Side-chain preferences of a nanobody modelled against a sensory transduction regulator

The starting design is a nanobody of 118 residues that sits across the strands and adjoining loops of its target, a sensory transduction regulator from the TACK group of archaea. All three of its complementarity-determining regions (CDRs) take part, as does some of its framework. The structures and the effects on binding described here are computational predictions, assessed at the interface, and none has been measured.

Target sequence: MGLDEVEEILEEEGIDYRRVERAVITSFREGEVSYMLVILSDEEMTFIVGKTEPPLLADEELAKELLEENFKMNFASYQLGEDGEVLVTSFVRNKCIKQSFRRNFYATLSFLRKLGERIAS

Starting design: EVQLQESGGGLVQAGGSLRLSCAASGSISSFAFMGWYRQAPGKQREVVAVIYINGFISYVDSVKGRFTISRDNAKNTVYLQMNSLKPEDTAVYYCNVVDLSRGGTQEWGKGTLVTVSS

This is the structural model for those sequences.
């Protein structure tokens, strides 16, 4: 299962996490914002989904701005959930976890921190 | 803590359809995933269908093309549309969630029985 390799990497990085069923969950609290990351796997792919707490809800203007910022982003992108919540997402193939997961994980966290700046402002 | 209530189970002939519902006592927008598991007599509980926080959906192979999972965030409800039912689908179906707003705790419903007769 791709999540077993993810857990190994998180342990090497010294990152606390929880495994619950089909998800690995970790979070980082920085001031008034927490950054929640959920790592999910199917047979072929591992997905990294990040959100802020409190959630950032996008109106049309913010959604357009985030879409334009995606053009400049590597290894992660902004997405909208069904309720308009802003997510930061990334993925790697299961056979590439050792090579690429760290990069995509930290990219996701970096863009979450940029979202956090919007909440704090 | 989130409470889950399944409904829609019952007795149906092979080839028939049922729609299961799982109503949550709170908002489902913060769930890491929400889905359906089933347990047939004498077997281990198995995953049937899951919706993840990013909207991705996965199914166990034996139900692909026959079952459809969906959700309605306004009603805090997840659904399982089960078509072309087979006797081997007979099981107690459980709703399961992992709620990020409560530290990633796992919650289970009490289950609803689905019986498919030949």
């Amino acid at each position: 299962m791709g999540l077993d390799e993810v857990e190994e990497i998180l342990e090497e990085e010294g990152i606390d996490y929880r495994r619950v069923e089909r998800a690995v969950i970790t979070s980082f609290r920085e001031g008034e914002v927490s950054y929640m990351l959920v790592i999910l796997s199917d047979e072929e792919m591992t997905f990294i989904v990040g959100k802020t707490e409190p959630p950032l809800l996008a109106d049309e203007e913010l959604a357009k701005e985030l879409l334009e910022e995606n053009f400049k982003m590597n290894f992660a992108s902004y997405q909208l959930g069904e309720d308009g919540e802003v997510l930061v997402t990334s993925f790697v193939r299961n056979k590439c976890i050792k090579q690429s997961f760290r990069r995509n994980f930290y990219a996701t966290l970096s863009f979450l921190r940029k979202l956090g700046e919007r909440i704090a402002s | 803590e989130v409470q889950l209530q399944e409904s829609g189970g019952g007795l149906v002939q092979a080839g028939g359809s049922l729609r299961l519902s799982c109503a949550a006592s709170g908002s489902i927008s913060s769930f890491a995933f929400m889905g359906w598991y089933r347990q047939a007599p004498g077997k281990q509980r198995e995953v049937v269908a899951v919706i993840y926080i990013n909207g991705f959906i996965s199914y166990v192979d034996s139900v692909k093309g026959r079952f459809t999972i969906s959700r309605d965030n306004a009603k805090n409800t997840v659904y399982l549309q089960m078509n072309s039912l087979k006797p081997e689908d007979t099981a107690v179906y459980y709703c399961n969630v992992v709620d990020l707003s409560r530290g990633g705790t796992q919650e289970w419903g009490k289950g609803t029985l689905v019986t498919v007769s030949s």

Residues are numbered sequentially along each chain, without an antibody numbering scheme. In CDR1, Ala32 rests on target Val38, and Phe33 on target Glu21 and Ala23. In CDR2, Tyr52 hydrogen-bonds to target Arg22 and lies against target Leu40, Ile53 and Asn54 cover target Val49, and Phe56 meets target Phe47. CDR3 lays Val98 and Leu100 over the target's hydrophobic Val20, Ile25, Met36 and Val38, while Gly103 makes a backbone hydrogen bond with target Arg18 and Gln106 bonds to target Glu21. From the framework, Tyr37, Val47, Arg71 and Asn73 engage target Glu21, Arg22, Glu82 and Asp83, respectively. Each step makes one mutation in the template, the best binder so far, and is judged against it.

The first step changes asparagine 96 to glutamate in CDR3, and with this mutation in place, predicted binding falls. The neutral asparagine only grazes target Glu21, whereas the glutamate brings a second negative charge close to it. Repulsion is the likely cause, and the binder also loses the hydrogen bonds made by Gly103 and Gln106.

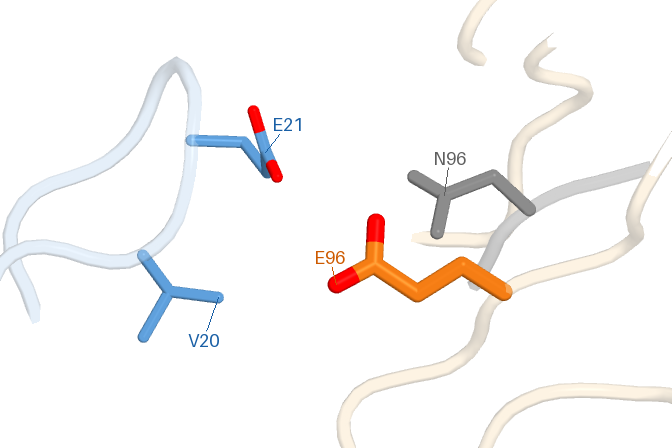
Asparagine 96 to glutamate near target Val20 and Glu21, with the old side chain gray, the new one orange and target residues blue. In every panel, a dashed line is a polar contact in that particular model; the discussion ignores those that don't recur across predictions.

What changing threonine 105 to aspartate does, in essence, is leave modelled binding as it was. A marginal CDR3 contact with target Arg18 becomes a salt bridge, but binder Asn73 loses its hydrogen bond to target Asp83. Gain and loss may cancel, and the template keeps its threonine.

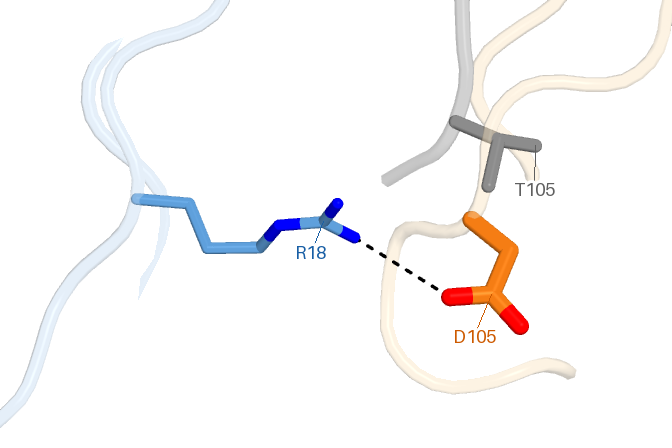
Threonine 105 to aspartate, shown with target Arg18.

The net result of changing serine 58 to asparagine is poorer predicted binding. The serine, in CDR2, brushes target Arg22, and the larger amide adds only a faint contact with target Asp42. Elsewhere, binder Gln106 disengages from target Glu21, though the local contacts offer no clear explanation.

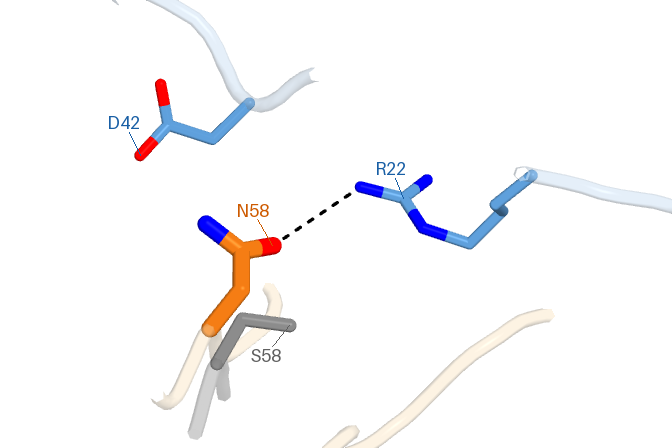
Serine 58 to asparagine, with target Arg22 and Asp42.

With valine 50 changed to methionine, the modelled association of binder and target seems to hold. Neither side chain keeps a steady contact with the target from this CDR2 position, so the extra length apparently has little to offer. The valine stays.

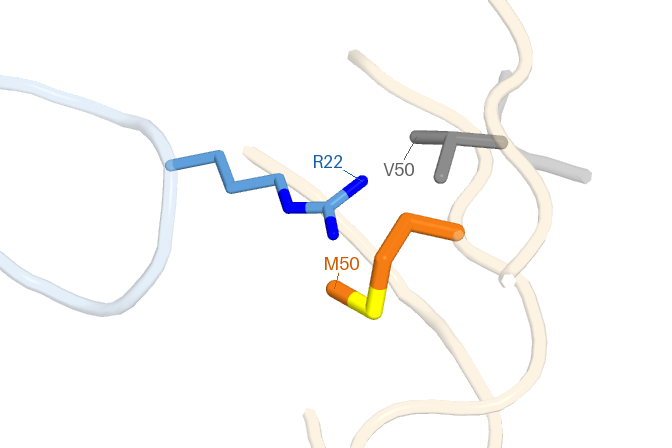
Valine 50 to methionine, drawn with target Arg22.

In silico, the affinity of the glycine 104 to leucine variant declines sharply relative to the template. The glycine, in CDR3, lies just within reach of target Arg18, Val20 and Ile25. The leucine variant cannot be placed reliably on the target, so there are no new contacts from which to read a cause.

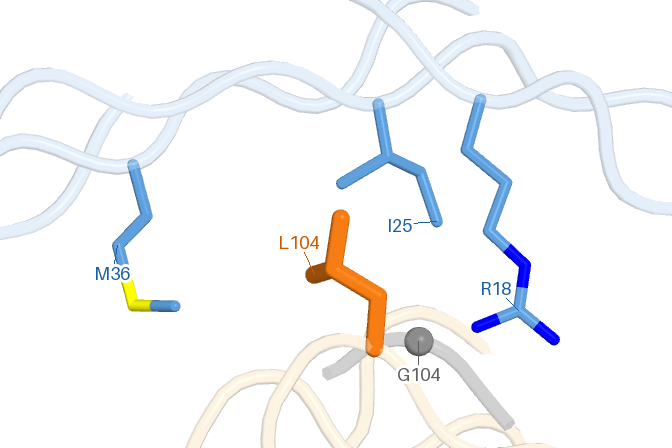
Glycine 104 to leucine, with target Arg18, Ile25 and Met36.

The model suggests that changing valine 98 to isoleucine leaves affinity where it was. The slightly larger CDR3 side chain keeps its contact with target Val20 and extends to target Ile25. This hydrophobic gain may be offset by binder Gln106 letting go of target Glu21, and the mutation is not carried forward.

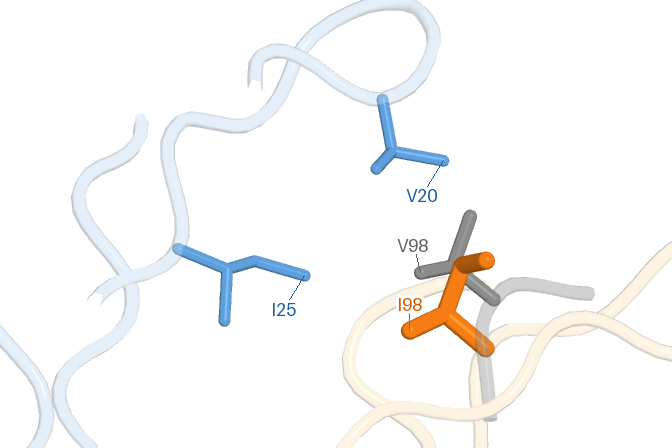
Valine 98 to isoleucine beside target Val20 and Ile25.

With the glycine 104 to threonine mutation in place, computed binding falls. The threonine leans on target Ile25 and takes over the backbone hydrogen bond to target Arg18 from binder Gly103, while binder Gln106 loses its bond to target Glu21. A small, partly polar side chain may bury too little surface to repay the rearrangement.

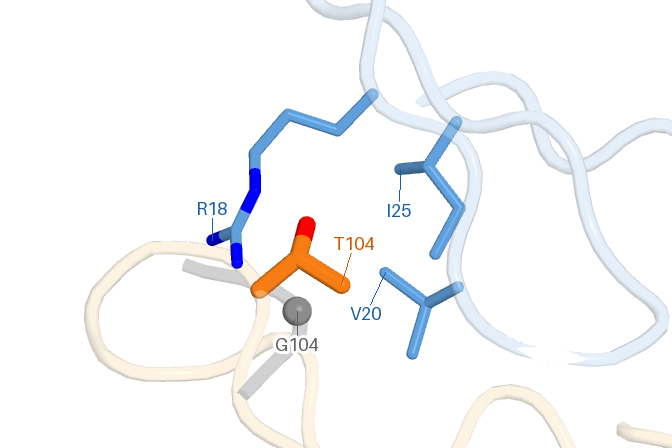
Glycine 104 to threonine, with target Arg18, Val20 and Ile25.

What changing isoleucine 53 to phenylalanine does is reduce predicted binding. The ring still meets target Val49, but neighbouring binder Asn54 no longer does, and binder Ala32 parts from target Val38. The bulkier group seems to prop CDR1 and CDR2 away from the strands.

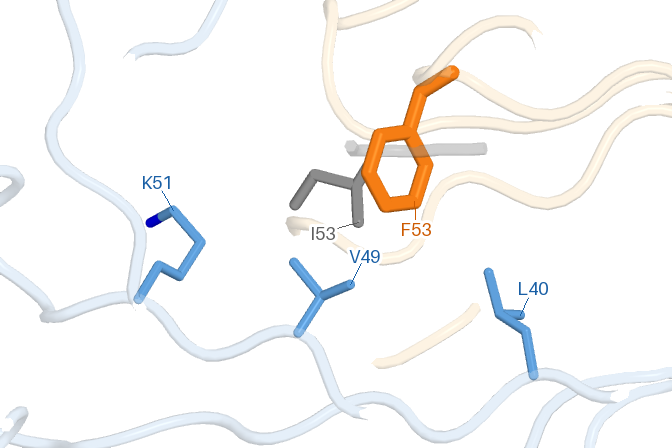
Isoleucine 53 to phenylalanine, with target Leu40, Val49 and Lys51.

The verdict on glycine 103 to proline is poorer modelled binding. The backbone hydrogen bond to target Arg18 disappears, replaced by glancing contacts with target Ser27 and Met36. Proline restricts the backbone and has no amide hydrogen, so it probably cannot support the CDR3 geometry that glycine allows.

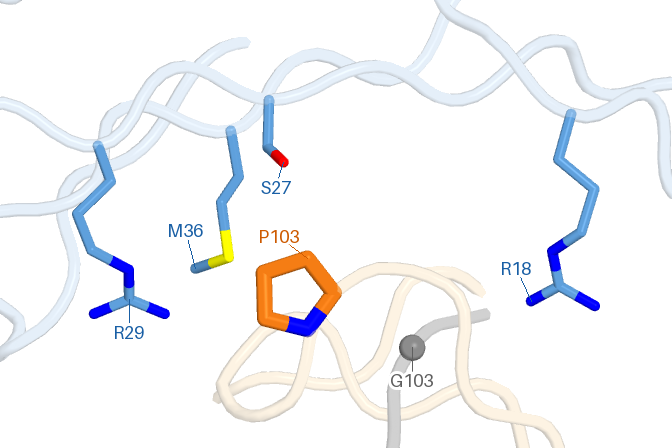
Glycine 103 to proline, with target Arg18, Ser27, Arg29 and Met36.

With alanine 32 changed to tryptophan, the predicted association seems to deteriorate. The alanine fits against target Val38, whereas the indole finds no lasting partner, and binder Phe33 and Tyr37 both lose interactions with target Glu21. This part of CDR1 appears to lack room for so large a group.

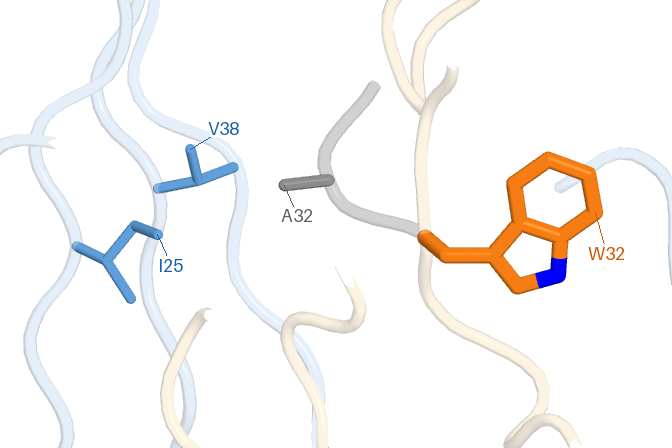
Alanine 32 to tryptophan, shown with target Ile25 and Val38.

In silico, the affinity of the glycine 104 to isoleucine variant improves over the template. Where glycine hardly reaches the target, isoleucine settles against its Ile25 and Arg18 and takes over the backbone hydrogen bond to Arg18. Across the interface, binder Ser30 gains hydrogen bonds to target Lys51 and Glu53, although binder Leu100 leaves target Val38. Since threonine shares isoleucine's branching at the beta carbon and leucine shares its size and hydrophobicity, the site seems to reward these properties only in combination. This variant becomes the template.

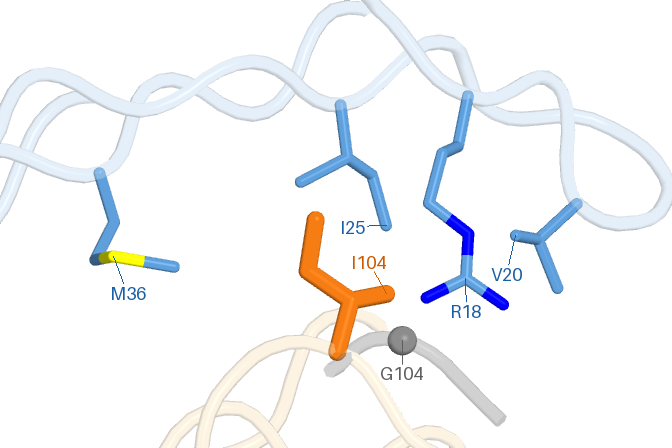
Glycine 104 to isoleucine, with target Arg18, Val20, Ile25 and Met36.

The model suggests that changing phenylalanine 56 to arginine leaves affinity higher than before. The long arginine side chain preserves the CDR2 contact with target Phe47, and its positive charge may suit the nearby target Asp42. No new contact appears at this step, however, so that explanation is tentative. Arg56 joins Ile104 in the template.

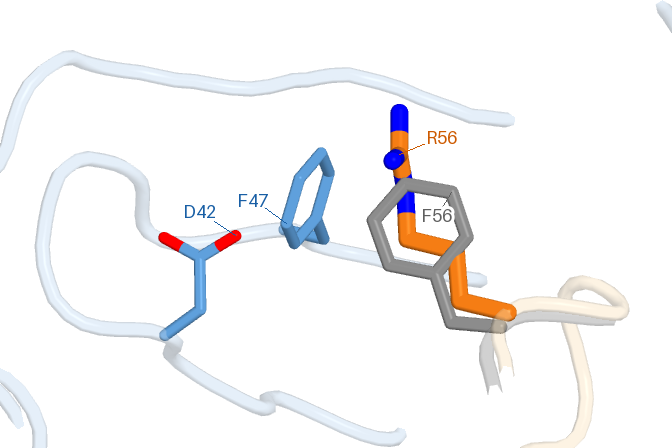
Phenylalanine 56 to arginine beside target Asp42 and Phe47.

With the isoleucine 53 to tyrosine mutation in place, predicted binding falls steeply. In the current template the isoleucine nestles among target Val38, Val49 and Lys51. The tyrosine lies instead against target Leu40, Phe47 and Val49, and the whole binder shifts, gaining contacts around target Leu40 but giving up those of its own Ser30 and Ala32. As with phenylalanine, an aromatic ring seems to fit here only by displacing its neighbours.

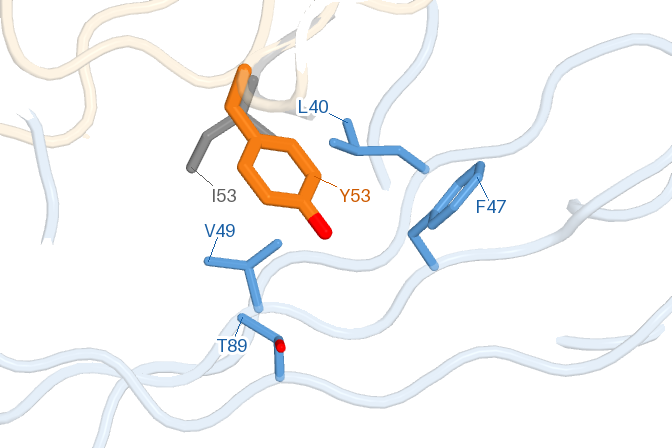
Isoleucine 53 to tyrosine, with the old binder laid onto the new pose and target Leu40, Phe47, Val49 and Thr89 drawn.

What changing serine 29 to alanine does is leave computed binding essentially as it was. The serine, in CDR1, skims target Asp83 and Glu85, and the alanine skims only the latter. The hydroxyl appears to contribute little, and the template is unchanged.

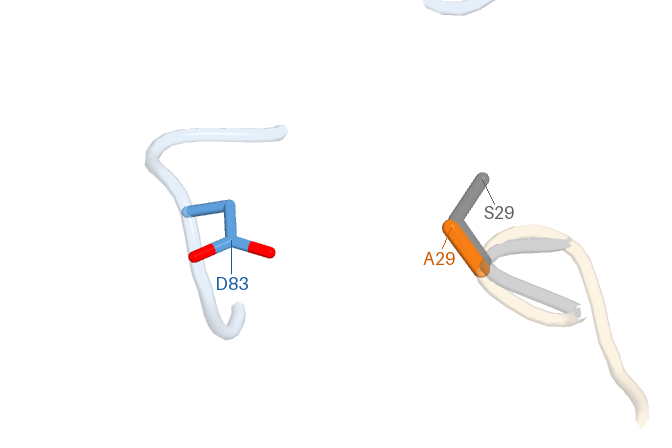
Serine 29 to alanine, drawn with target Asp83.

The net result of changing serine 30 to lysine is much poorer predicted binding. The serine's hydrogen bonds to target Lys51 and Glu53 give way to slight contacts with target Lys51 and Pro55, and binder Ile53 also loses touch with that lysine. The new side chain is probably too long for this polar site, and its charge may be unwelcome beside target Lys51.

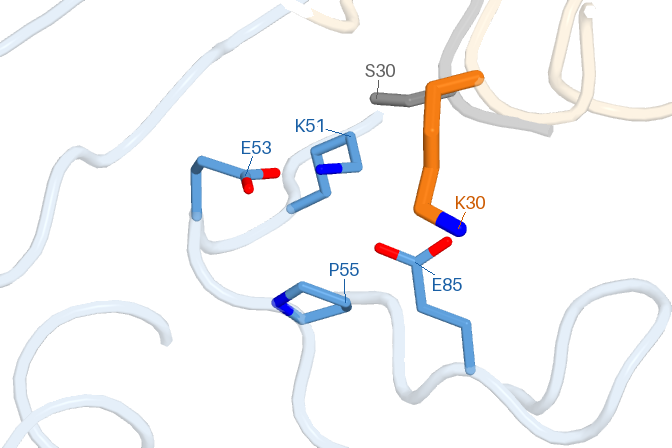
Serine 30 to lysine, with target Lys51, Glu53, Pro55 and Glu85.

With glutamine 106 changed to asparagine, the modelled association seems to hold. The shorter amide largely withdraws from target Val20 and no longer hydrogen-bonds to target Glu21. These CDR3 contacts therefore look dispensable, which cautions against blaming earlier declines on their loss alone. The template retains glutamine.

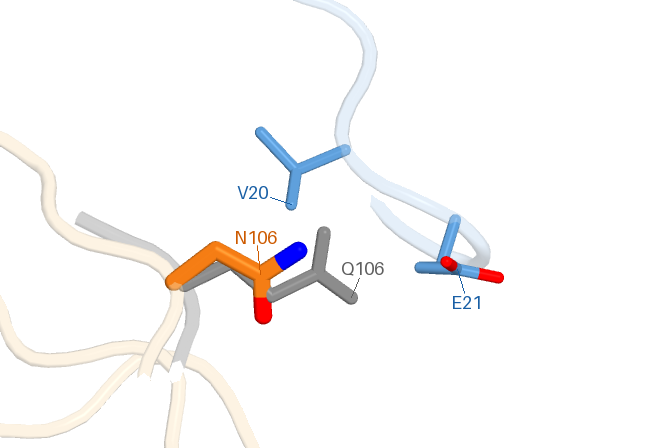
Glutamine 106 to asparagine near target Val20 and Glu21.

In silico, the affinity of the serine 101 to glycine variant declines relative to the template. A faint contact with target Glu53 vanishes, and binder Val47 parts from target Arg22. These small changes explain little, although glycine may also make CDR3 more flexible and so costlier to fix in place.

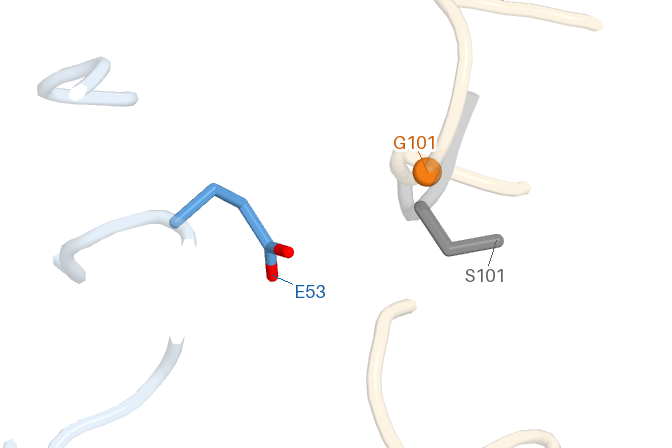
Serine 101 to glycine, shown with target Glu53.

The model suggests that changing arginine 56 to valine leaves affinity lower than before. Valine does not maintain the contact with target Phe47 that both phenylalanine and arginine make. Reach thus seems to matter at this position, and the arginine stays.

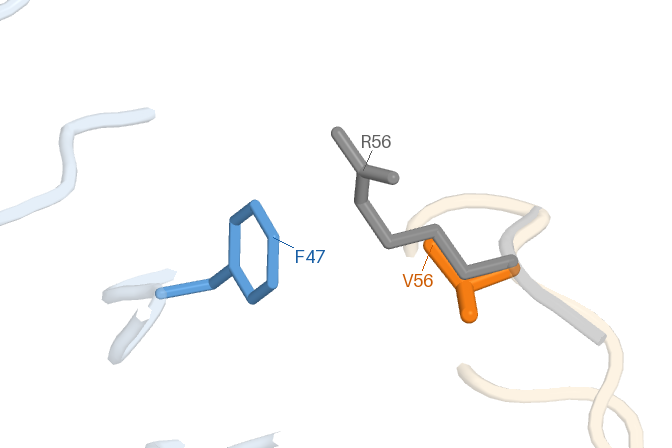
Arginine 56 to valine, drawn with target Phe47.

With the phenylalanine 33 to tyrosine mutation in place, predicted binding rises. The CDR1 ring remains on target Val20 and Ala23, trades target Glu21 for Arg22, and gains a hydrogen bond to that arginine's backbone. Binder Tyr37 also recovers its hydrogen bond and close contact with target Glu21. The added hydroxyl plausibly anchors a ring that already fits, and the mutation is kept.

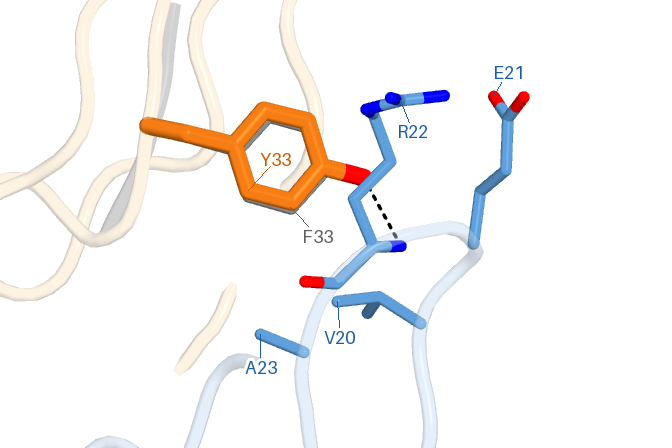
Phenylalanine 33 to tyrosine, with target Val20, Glu21, Arg22 and Ala23.

The best design overall carries glycine 104 to isoleucine, phenylalanine 56 to arginine and phenylalanine 33 to tyrosine. It is predicted to bind far better than the starting design, and its interface is modelled with confidence. In this complex, binder Arg56 forms a salt bridge with target Asp42, supporting the idea that its charge is useful.

Final design: EVQLQESGGGLVQAGGSLRLSCAASGSISSFAYMGWYRQAPGKQREVVAVIYINGRISYVDSVKGRFTISRDNAKNTVYLQMNSLKPEDTAVYYCNVVDLSRGITQEWGKGTLVTVSS

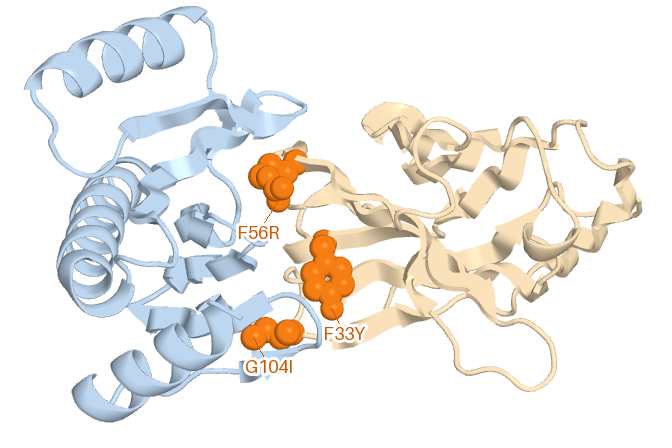
The whole final complex, with the target pale blue, the binder pale orange and the side chains that differ from the start as orange spheres.

Taken together, the predictions favor a binder that covers the target's hydrophobic strands with closely fitting side chains and pairs with the polar groups around them. On the binder, this means a small Ala32 and an aliphatic Ile53 over target Val38 and Val49, with Val98, Leu100 and a hydrophobic, beta-branched Ile104 over target Val20, Ile25, Met36 and Arg18. Binder position 33 does best with a ring that can hydrogen-bond to the backbone of target Arg22, position 56 with a long, positive side chain spanning target Phe47 and Asp42, and position 30 with a small hydroxyl group for target Lys51 and Glu53. Binder Tyr37, Val47, Tyr52, Asn54, Arg71 and Asn73 complete the interface, although, like Leu100, they are untested by mutation.

The predictions disfavor aromatic bulk at binder positions 32 and 53, a negative charge at 96 beside target Glu21, lysine at 30, valine at 56 and asparagine at 58. CDR3 appears sensitive to shape, faring worse with glycine at 101, proline at 103, and leucine or threonine at 104. The substitutions tried at 29, 50, 98, 105 and 106 make little computed difference, even when they add a salt bridge or extra packing, so a new contact is best judged together with what the rest of the interface gives up.